Engineer: The target is a DUF3194 domain-containing protein from Methanobacteriaceae, and the binder is an antibody Fv, numbered sequentially along each chain.

Target: MKKLKSLNQEELDEISDFLSSTAIDYILSKVSSKELLDIDVNIEISYKTELDVDMSIALDFDEFSSCNNELINQTIDISLSALDSFLDSYRE

Starting binder: VH: QVHLQQSGAELMKPGASVKISCKATGYTFPYYPMEWVKQRPGHGLEWLGEINTKRGVTHYNEKFKGKATFTTDTSSNTAYMQLSSLTSEDSAVYYCSRNTYYIPMPYWGQGTSVTVSS VL: DIVMTQATPSIPVTPGESVSISCRSNKSLLDRYGFDSLYWFLQRPGQSPRLLIFRASFRASGVPDRFSGSGSGTAFTLRISRVEAADVGIYFCLQGLEKPYTFGAGTKLELK

In silico complex, binder last:
Amino acid sequence: MKKLKSLNQEELDEISDFLSSTAIDYILSKVSSKELLDIDVNIEISYKTELDVDMSIALDFDEFSSCNNELINQTIDISLSALDSFLDSYRE
Amino acid sequence: QVHLQQSGAELMKPGASVKISCKATGYTFPYYPMEWVKQRPGHGLEWLGEINTKRGVTHYNEKFKGKATFTTDTSSNTAYMQLSSLTSEDSAVYYCSRNTYYIPMPYWGQGTSVTVSS
Amino acid sequence: DIVMTQATPSIPVTPGESVSISCRSNKSLLDRYGFDSLYWFLQRPGQSPRLLIFRASFRASGVPDRFSGSGSGTAFTLRISRVEAADVGIYFCLQGLEKPYTFGAGTKLELK
């Protein structure tokens, strides 16, 4: 894996927007938009010596759907896997 | 709904160049790269390369470097592929496909047939 | 380059049967997050490819649950239970781990 170039705040915001969009897109591919009342994606990014991403997701379902940590964890893992490909255009 | 509309069939002479368009609707065009794929009988599907639509960065399959050139026009949400110095080996169906980073090719255009007369 | 091998070029089937299609890679497709970068497509006669399975085992939107993917690393299987006439076509595997992305040669499913 090649080293990331120096990232400015706009580029960090792009990474955050990508992760949020990817997570929402994946969740909506797995559950009906009728069952799902809200998606809240929180992303904390720090870039010191390495890019460090902390991602958490909260889902609000109607009463019939139980929240499932498996979907949340899977969404986070897929989003982070996709981030590796996204970052290719930011590598030197 | 994601839709990729490709330009129509082309009948070309050897040595000419052709430019294929792929117009995207139903998503934010600069957010996702565009992939290009060649299909010939007996050779299956071959990935030609991709263009990052936002940054303009291209990755070509080395086998097709110099043959294919990718460009985009973000104002019209259209990706282009130009094939140069056409030979009979370039006769094929060419597809565009949108990459979403977690899935490399979830949706495909309808294909553009290029026929190079011998 | 990663080489994708579909050893069986054609499988004749009777509607209602189950069938399995194999795909192998010469390198592990498992990424560091535990997903195999392996994808299955169906191309019906005269049509463009349609995604069936992504990341080895996840069904794409709108794909019936009689399609399932399994395997990991270097060996993968697409299973189709209760084959229908609409399932006729060529099935391709694709690796998306490393560029150039590479496809298997395809396995044609045809009715007897």

What is the site like?

Analyst: It is mostly helical, mixing hydrophobic side chains with acidic ones and serines. All structures and binding outcomes here are computed predictions, not measurements. Each round builds on the parent sequence, the best design so far.

Engineer: VH Lys54 forms a salt bridge with target Glu14, VH Tyr101 lies against target Phe18, Ala82, Ser85 and Phe86, and VL Tyr33 covers target Leu80 and Ser81. Is VH K54R + VH Y101R + VL Y33V likely to make the binder stickier?

Analyst: No, likely far less sticky. The binder cannot be placed reliably. A charge beside the target's phenylalanines may be costly, but the substitutions' effects cannot be separated.

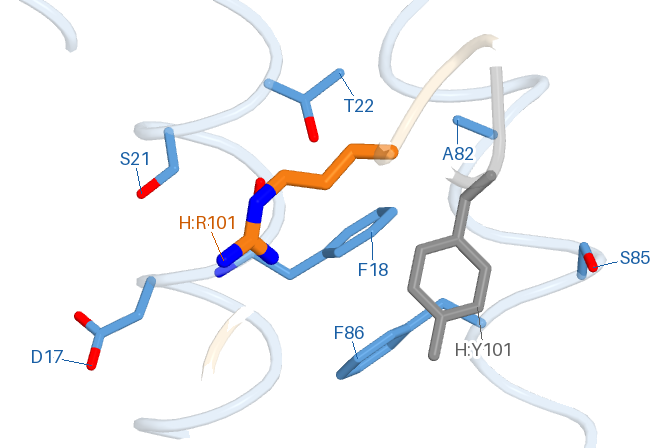
VH Y101R, old side chain gray and new orange, with target Asp17, Phe18, Ser21, Thr22, Ala82, Ser85 and Phe86 in blue. Here and below, any dashes link polar atoms that lie close in one sampled model; the discussion ignores those that don't recur across predictions.

Engineer: VL Ser37, in CDR-L1, makes no lasting target contact. Any binding penalty from S37L?

Analyst: None; it's a predicted bonus, and it joins the parent sequence. Leucine also stays off the target, while VL Phe35 gains target Ser81 and VH Tyr101 loses target Ala82. The benefit may come indirectly, through loop packing.

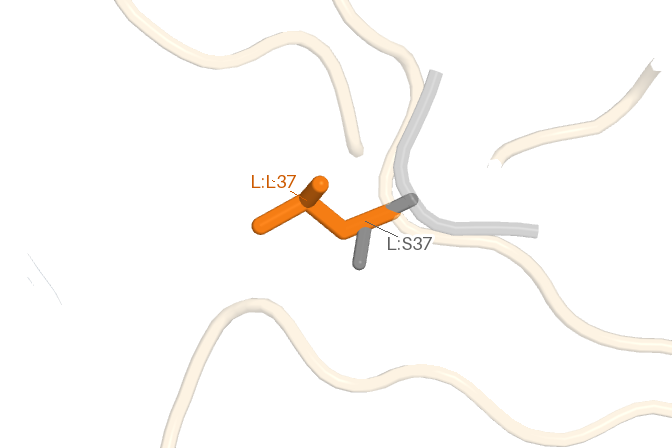
VL S37L, with no target residue close enough to draw.

Engineer: VL Tyr101, in CDR-L3, grazes target Ser85. Would binding be better or worse after VL Y101H?

Analyst: Neither, it should be similar, so tyrosine stays. That touch fades and VL Phe54 leaves target Tyr26, suggesting neither contact matters much.

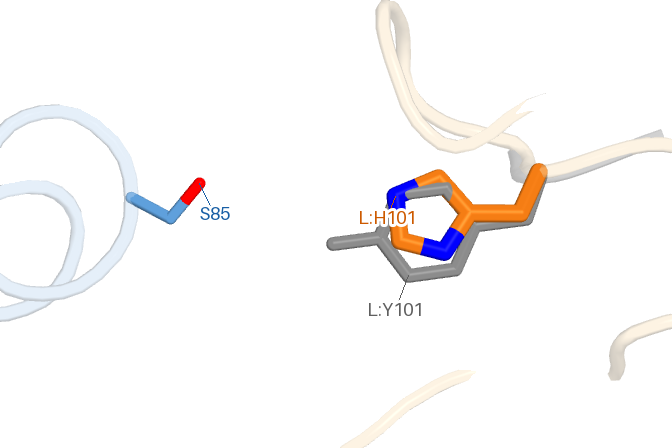
VL Y101H with target Ser85.

Engineer: VH Tyr101 contacts target Phe18, Ser85 and Phe86, VL Arg32 pairs with target Asp84, and VL Phe35 meets target Asp77, Ile78 and Ser81. Does VH Y101R + VL R32N + VL F35Y make it stickier?

Analyst: No, likely much less sticky, with no dependable binding arrangement. Arginine at VH 101 is again a suspect, though removing the salt bridge could also hurt.

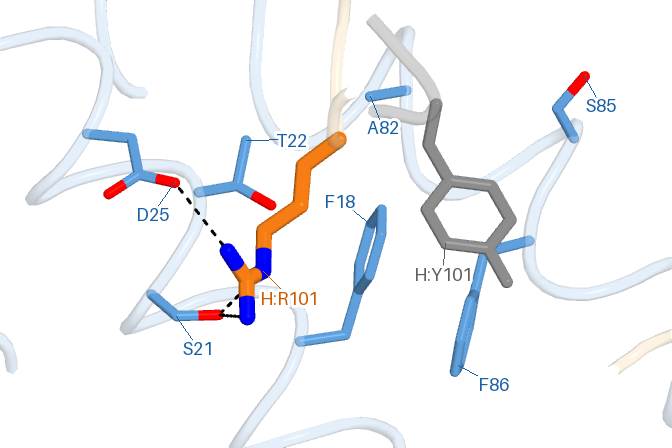
VH Y101R with target Phe18, Ser21, Thr22, Asp25, Ala82, Ser85 and Phe86.

Engineer: In VH, Asn52 brushes target Ser89, while Met34 and His59 have no consistent target partner. Any penalty from M34I + N52V + H59F?

Analyst: None; a gain is predicted, and all three carry forward. In CDR-H2, Val52 now rests against target Ser89 and Phe59 against target Asp88, while VH Ile34 stays clear. Nonpolar side chains may fit this edge more snugly, but none earns individual credit.

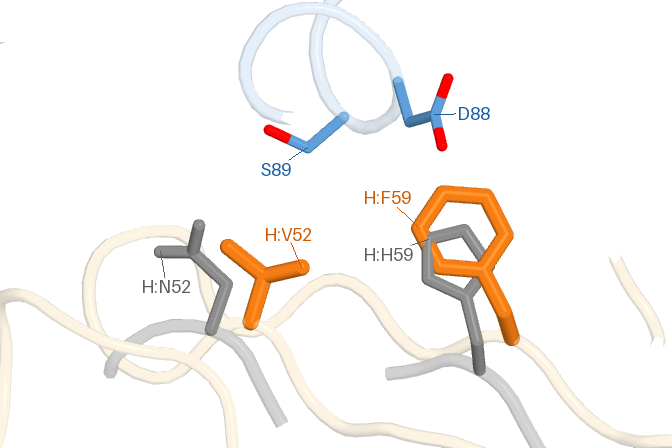
VH H59F + N52V with target Asp88 and Ser89.

Engineer: VH Tyr101 still meets the target's phenylalanines, VL Arg32 its Asp84, and VL Phe35 the patch around its Ile78. Better or worse after VH Y101D + VL R32Y + VL F35L?

Analyst: Far worse, by prediction, and the binder's placement is uncertain. Aspartate plausibly suits neither a hydrophobic patch nor its acidic surroundings, though the VL substitutions may share the blame.

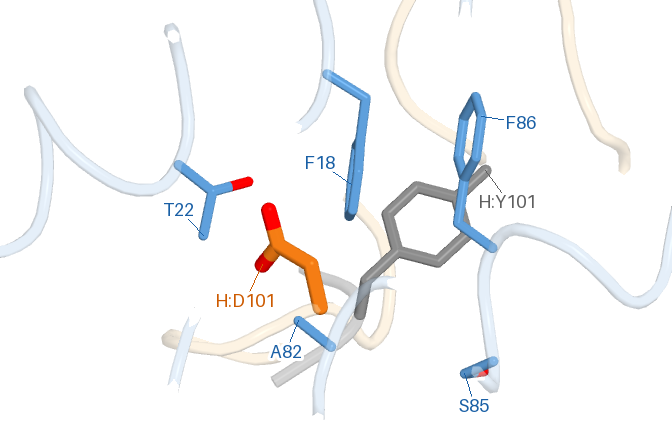
VH Y101D with target Phe18, Thr22, Ala82, Ser85 and Phe86.

Engineer: VH Arg55, though near target Lys5, pairs with the target's Glu11, hydrogen-bonds to its Ser89 and touches its Tyr90. VH Ile34 is off the interface, and VL Tyr33 covers target Leu80 and Ser81. Stickier with VH I34S + VH R55K + VL Y33S?

Analyst: No, likely less sticky. VH Lys55 touches target Ser89 and Tyr90 without the salt bridge or hydrogen bonds, and VL Ser33 keeps only target Ser81. In VH, Ser34 stays clear, Phe29 gains target Phe18, and Val52 loses target Ser89. Lost polar bonds and aromatic surface may both contribute.

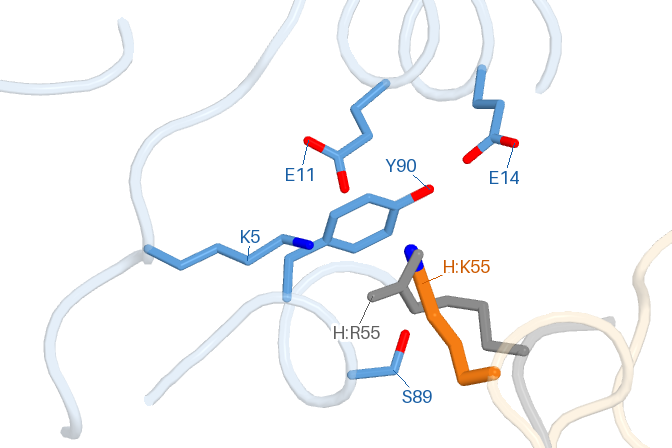
VH R55K with target Lys5, Glu11, Glu14, Ser89 and Tyr90.

Engineer: VH Tyr32, in CDR-H1, just reaches target Asp25. Any penalty from Y32F?

Analyst: None predicted, and no bonus either, so it isn't kept. The touch disappears with the hydroxyl, which seems to add little.

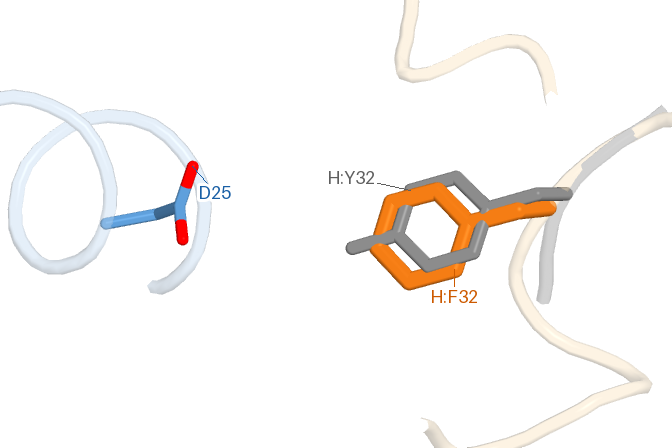
VH Y32F with target Asp25.

Engineer: VL Arg55, in CDR-L2, leans on target Ile78 and hydrogen-bonds to target Ser81. Better or worse after VL R55N?

Analyst: Neither, binding is expected to be similar. The shorter asparagine loses the bond and only skims target Ile78. Arginine stays.

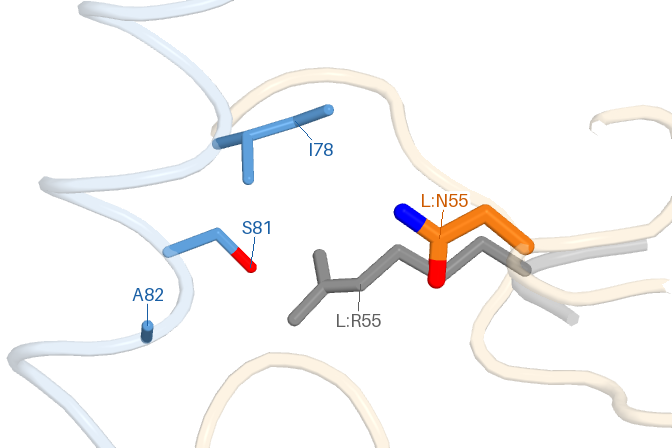
VL R55N with target Ile78, Ser81 and Ala82.

Engineer: Starting from those same arginine contacts, is VL R55H stickier?

Analyst: No, likely unchanged, and it isn't adopted. Histidine also just skims target Ile78. The bond to target Ser81 may be dispensable because VL Asp31 supplies one too.

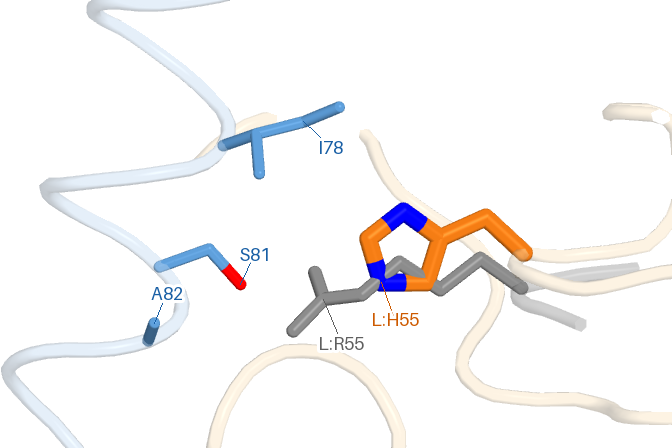
VL R55H with target Ile78, Ser81 and Ala82.

Engineer: Back to VH Tyr32 and its faint touch on target Asp25. Any penalty from Y32L?

Analyst: None; it's a modelled bonus and enters the parent sequence. Leucine nestles against target Phe18 and Phe86, and VH Phe29 gains both, plus target Asp17. VH Tyr101 gives up target Ser85 and Phe86, and VH Tyr102 loses target Thr22. Since phenylalanine is neutral here, leucine's smaller, branched shape probably matters more than removing the hydroxyl.

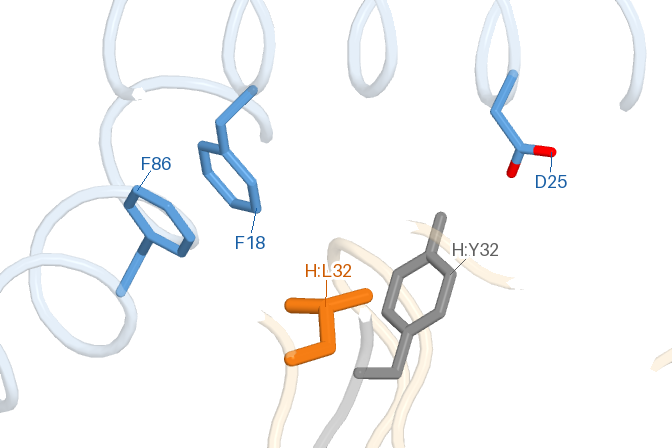
VH Y32L with target Phe18, Asp25 and Phe86.

Engineer: Neighboring VH Pro33 has no persistent target contact. Better or worse after P33L?

Analyst: Worse, the prediction says. Leucine finds no target partner either. VH Phe29 loses its target contacts, while VH Tyr31 gains target Phe18. Proline's rigidity may help shape CDR-H1.

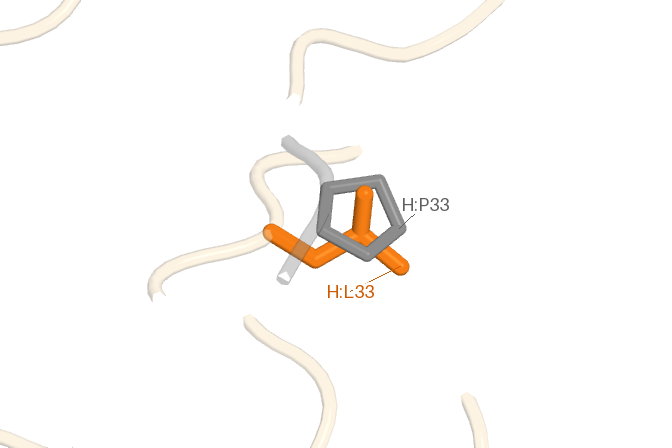
VH P33L, with no target residue near enough to show.

Engineer: VH Phe29 sits against target Asp17, Phe18 and Phe86. Is F29P likely to be stickier?

Analyst: No, likely unchanged, so phenylalanine stays. Proline leaves the target, but VH Tyr31 picks up target Asp17 and Phe18, perhaps compensating. Also lost are VH Val52's contact with target Ser89, VH Arg55's salt bridge to target Glu14 and VH Tyr102's hydrogen bond to target Asp25.

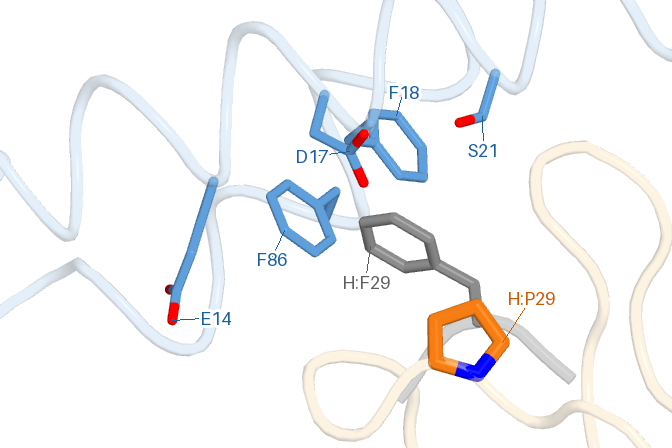
VH F29P with target Glu14, Asp17, Phe18, Ser21 and Phe86.

Engineer: VH Tyr31 lies against target Glu14 and Phe86. Any penalty from Y31N?

Analyst: None expected, nor a bonus, so the parent sequence stands. Asparagine keeps target Phe86 and hydrogen-bonds to target Tyr90. VH Tyr102 gains target Thr22 and a hydrogen bond to target Ser29, possibly helping offset VH Phe29's lost contacts.

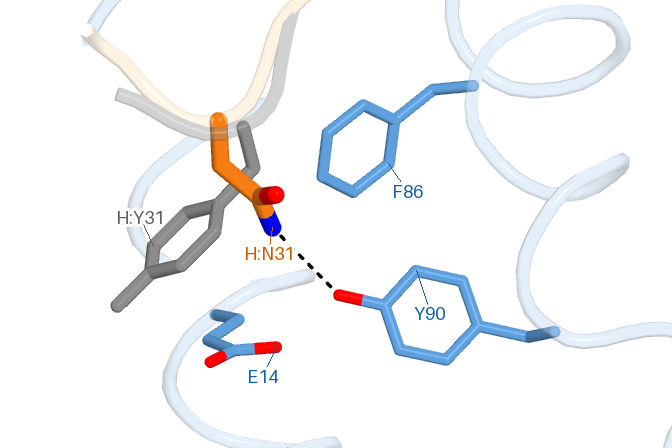
VH Y31N with target Glu14, Phe86 and Tyr90.

Engineer: In CDR-H3, Tyr101 now contacts target Phe18, Ser21, Thr22 and Asp25, while Tyr102 hydrogen-bonds to target Asp25 and meets target Tyr26 and Ile78. VH Phe29 touches target Asp17, Phe18 and Phe86. Better or worse after VH F29H + Y101W + Y102N?

Analyst: Worse, as modelled. Tryptophan keeps the same partners, but histidine disengages and asparagine makes only glancing contacts. VL Phe58 gains target Tyr26, and VH Arg55 loses a hydrogen bond to target Ser89. Losing the ring at VH 102 is a plausible cause, though not an isolated one.

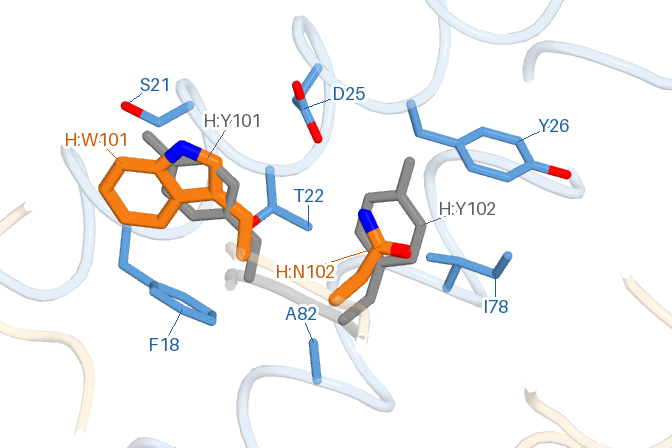
VH Y101W + Y102N with target Phe18, Ser21, Thr22, Asp25, Tyr26, Ile78 and Ala82.

Engineer: VH Tyr31 still touches target Glu14 and Phe86. Stickier with Y31K?

Analyst: No, likely the same, so tyrosine remains. Lysine only brushes both, forming no salt bridge. As with asparagine, VH Phe29 disengages while VH Tyr102 gains target Thr22 and Ser29, perhaps an even trade.

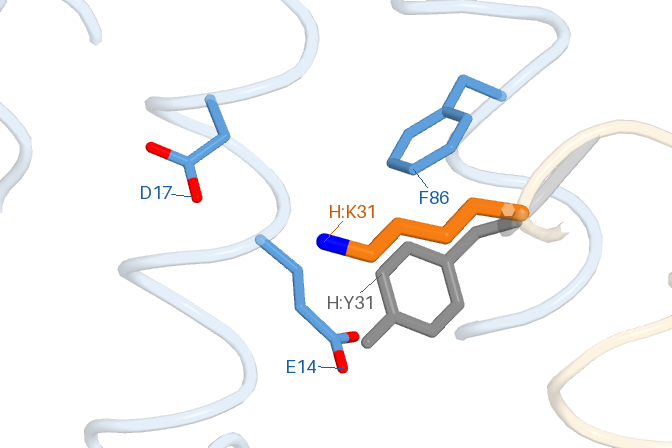
VH Y31K with target Glu14, Asp17 and Phe86.

Engineer: VH Arg55 pairs with the target's Glu11 and Glu14 and engages its Ser89 and Tyr90. VH Tyr102 holds target Asp25, Tyr26 and Ile78, and VL Tyr101 grazes target Asp88. Any penalty from VH R55L + VH Y102V + VL Y101N?

Analyst: Yes, a predicted penalty. Leucine makes only faint contacts, valine keeps just target Ile78, and asparagine sits clear. VH Leu32 loses target Phe18, and VH Val52 and Phe59 lose target Ser89. The nonpolar replacements cannot supply the old salt bridges and hydrogen bonds, which probably contributes.

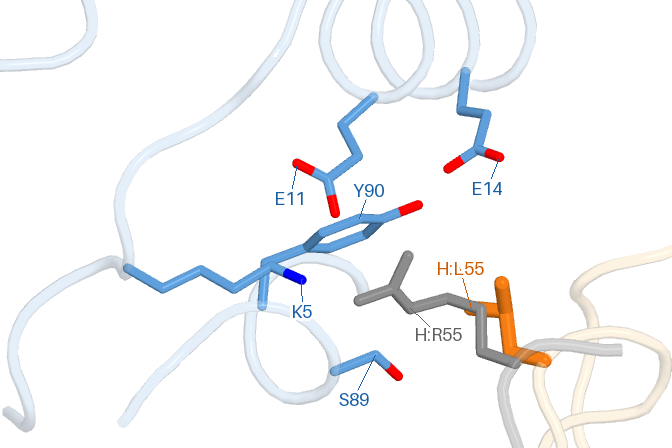
VH R55L with target Lys5, Glu11, Glu14, Ser89 and Tyr90.

Engineer: Which design comes out best overall?

Analyst: The one carrying VL S37L and VH Y32L + M34I + N52V + H59F. It is predicted to bind far better than the start, with a confidently modelled interface.

Final binder: VH: QVHLQQSGAELMKPGASVKISCKATGYTFPYLPIEWVKQRPGHGLEWLGEIVTKRGVTFYNEKFKGKATFTTDTSSNTAYMQLSSLTSEDSAVYYCSRNTYYIPMPYWGQGTSVTVSS VL: DIVMTQATPSIPVTPGESVSISCRSNKSLLDRYGFDLLYWFLQRPGQSPRLLIFRASFRASGVPDRFSGSGSGTAFTLRISRVEAADVGIYFCLQGLEKPYTFGAGTKLELK

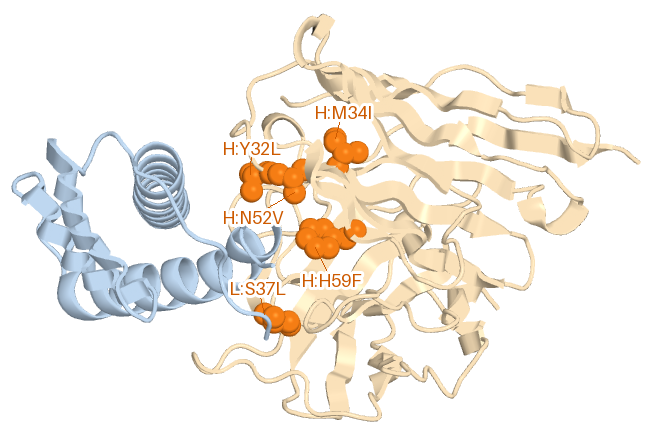
The final complex, target pale blue and binder pale orange, with side chains that differ from the start as orange spheres.

Engineer: What does this target want from a binder?

Analyst: The predictions favor hydrophobic cover for target Phe18 and Phe86, notably leucine at VH 32, with aromatic rings alongside at VH 101 and 102. They favor arginine at VH 55 for target Glu11, Glu14 and Ser89, and nonpolar VH 52 and 59 near target Asp88 and Ser89. In VL, Arg32 pairs with target Asp84, while aromatic 33 and 35 cover the helix around target Ser81. Apart from VH Leu32, these preferences rest on contacts and grouped substitutions.

VL Leu37 and VH Pro33 seem to help indirectly, while VH 29 and 31 and VL 55 and 101 tolerate the single substitutions tried. The predictions argue against putting leucine at VH 33, against combinations that shorten VH Arg55 or Tyr102, and most strongly against those placing a charge at VH 101.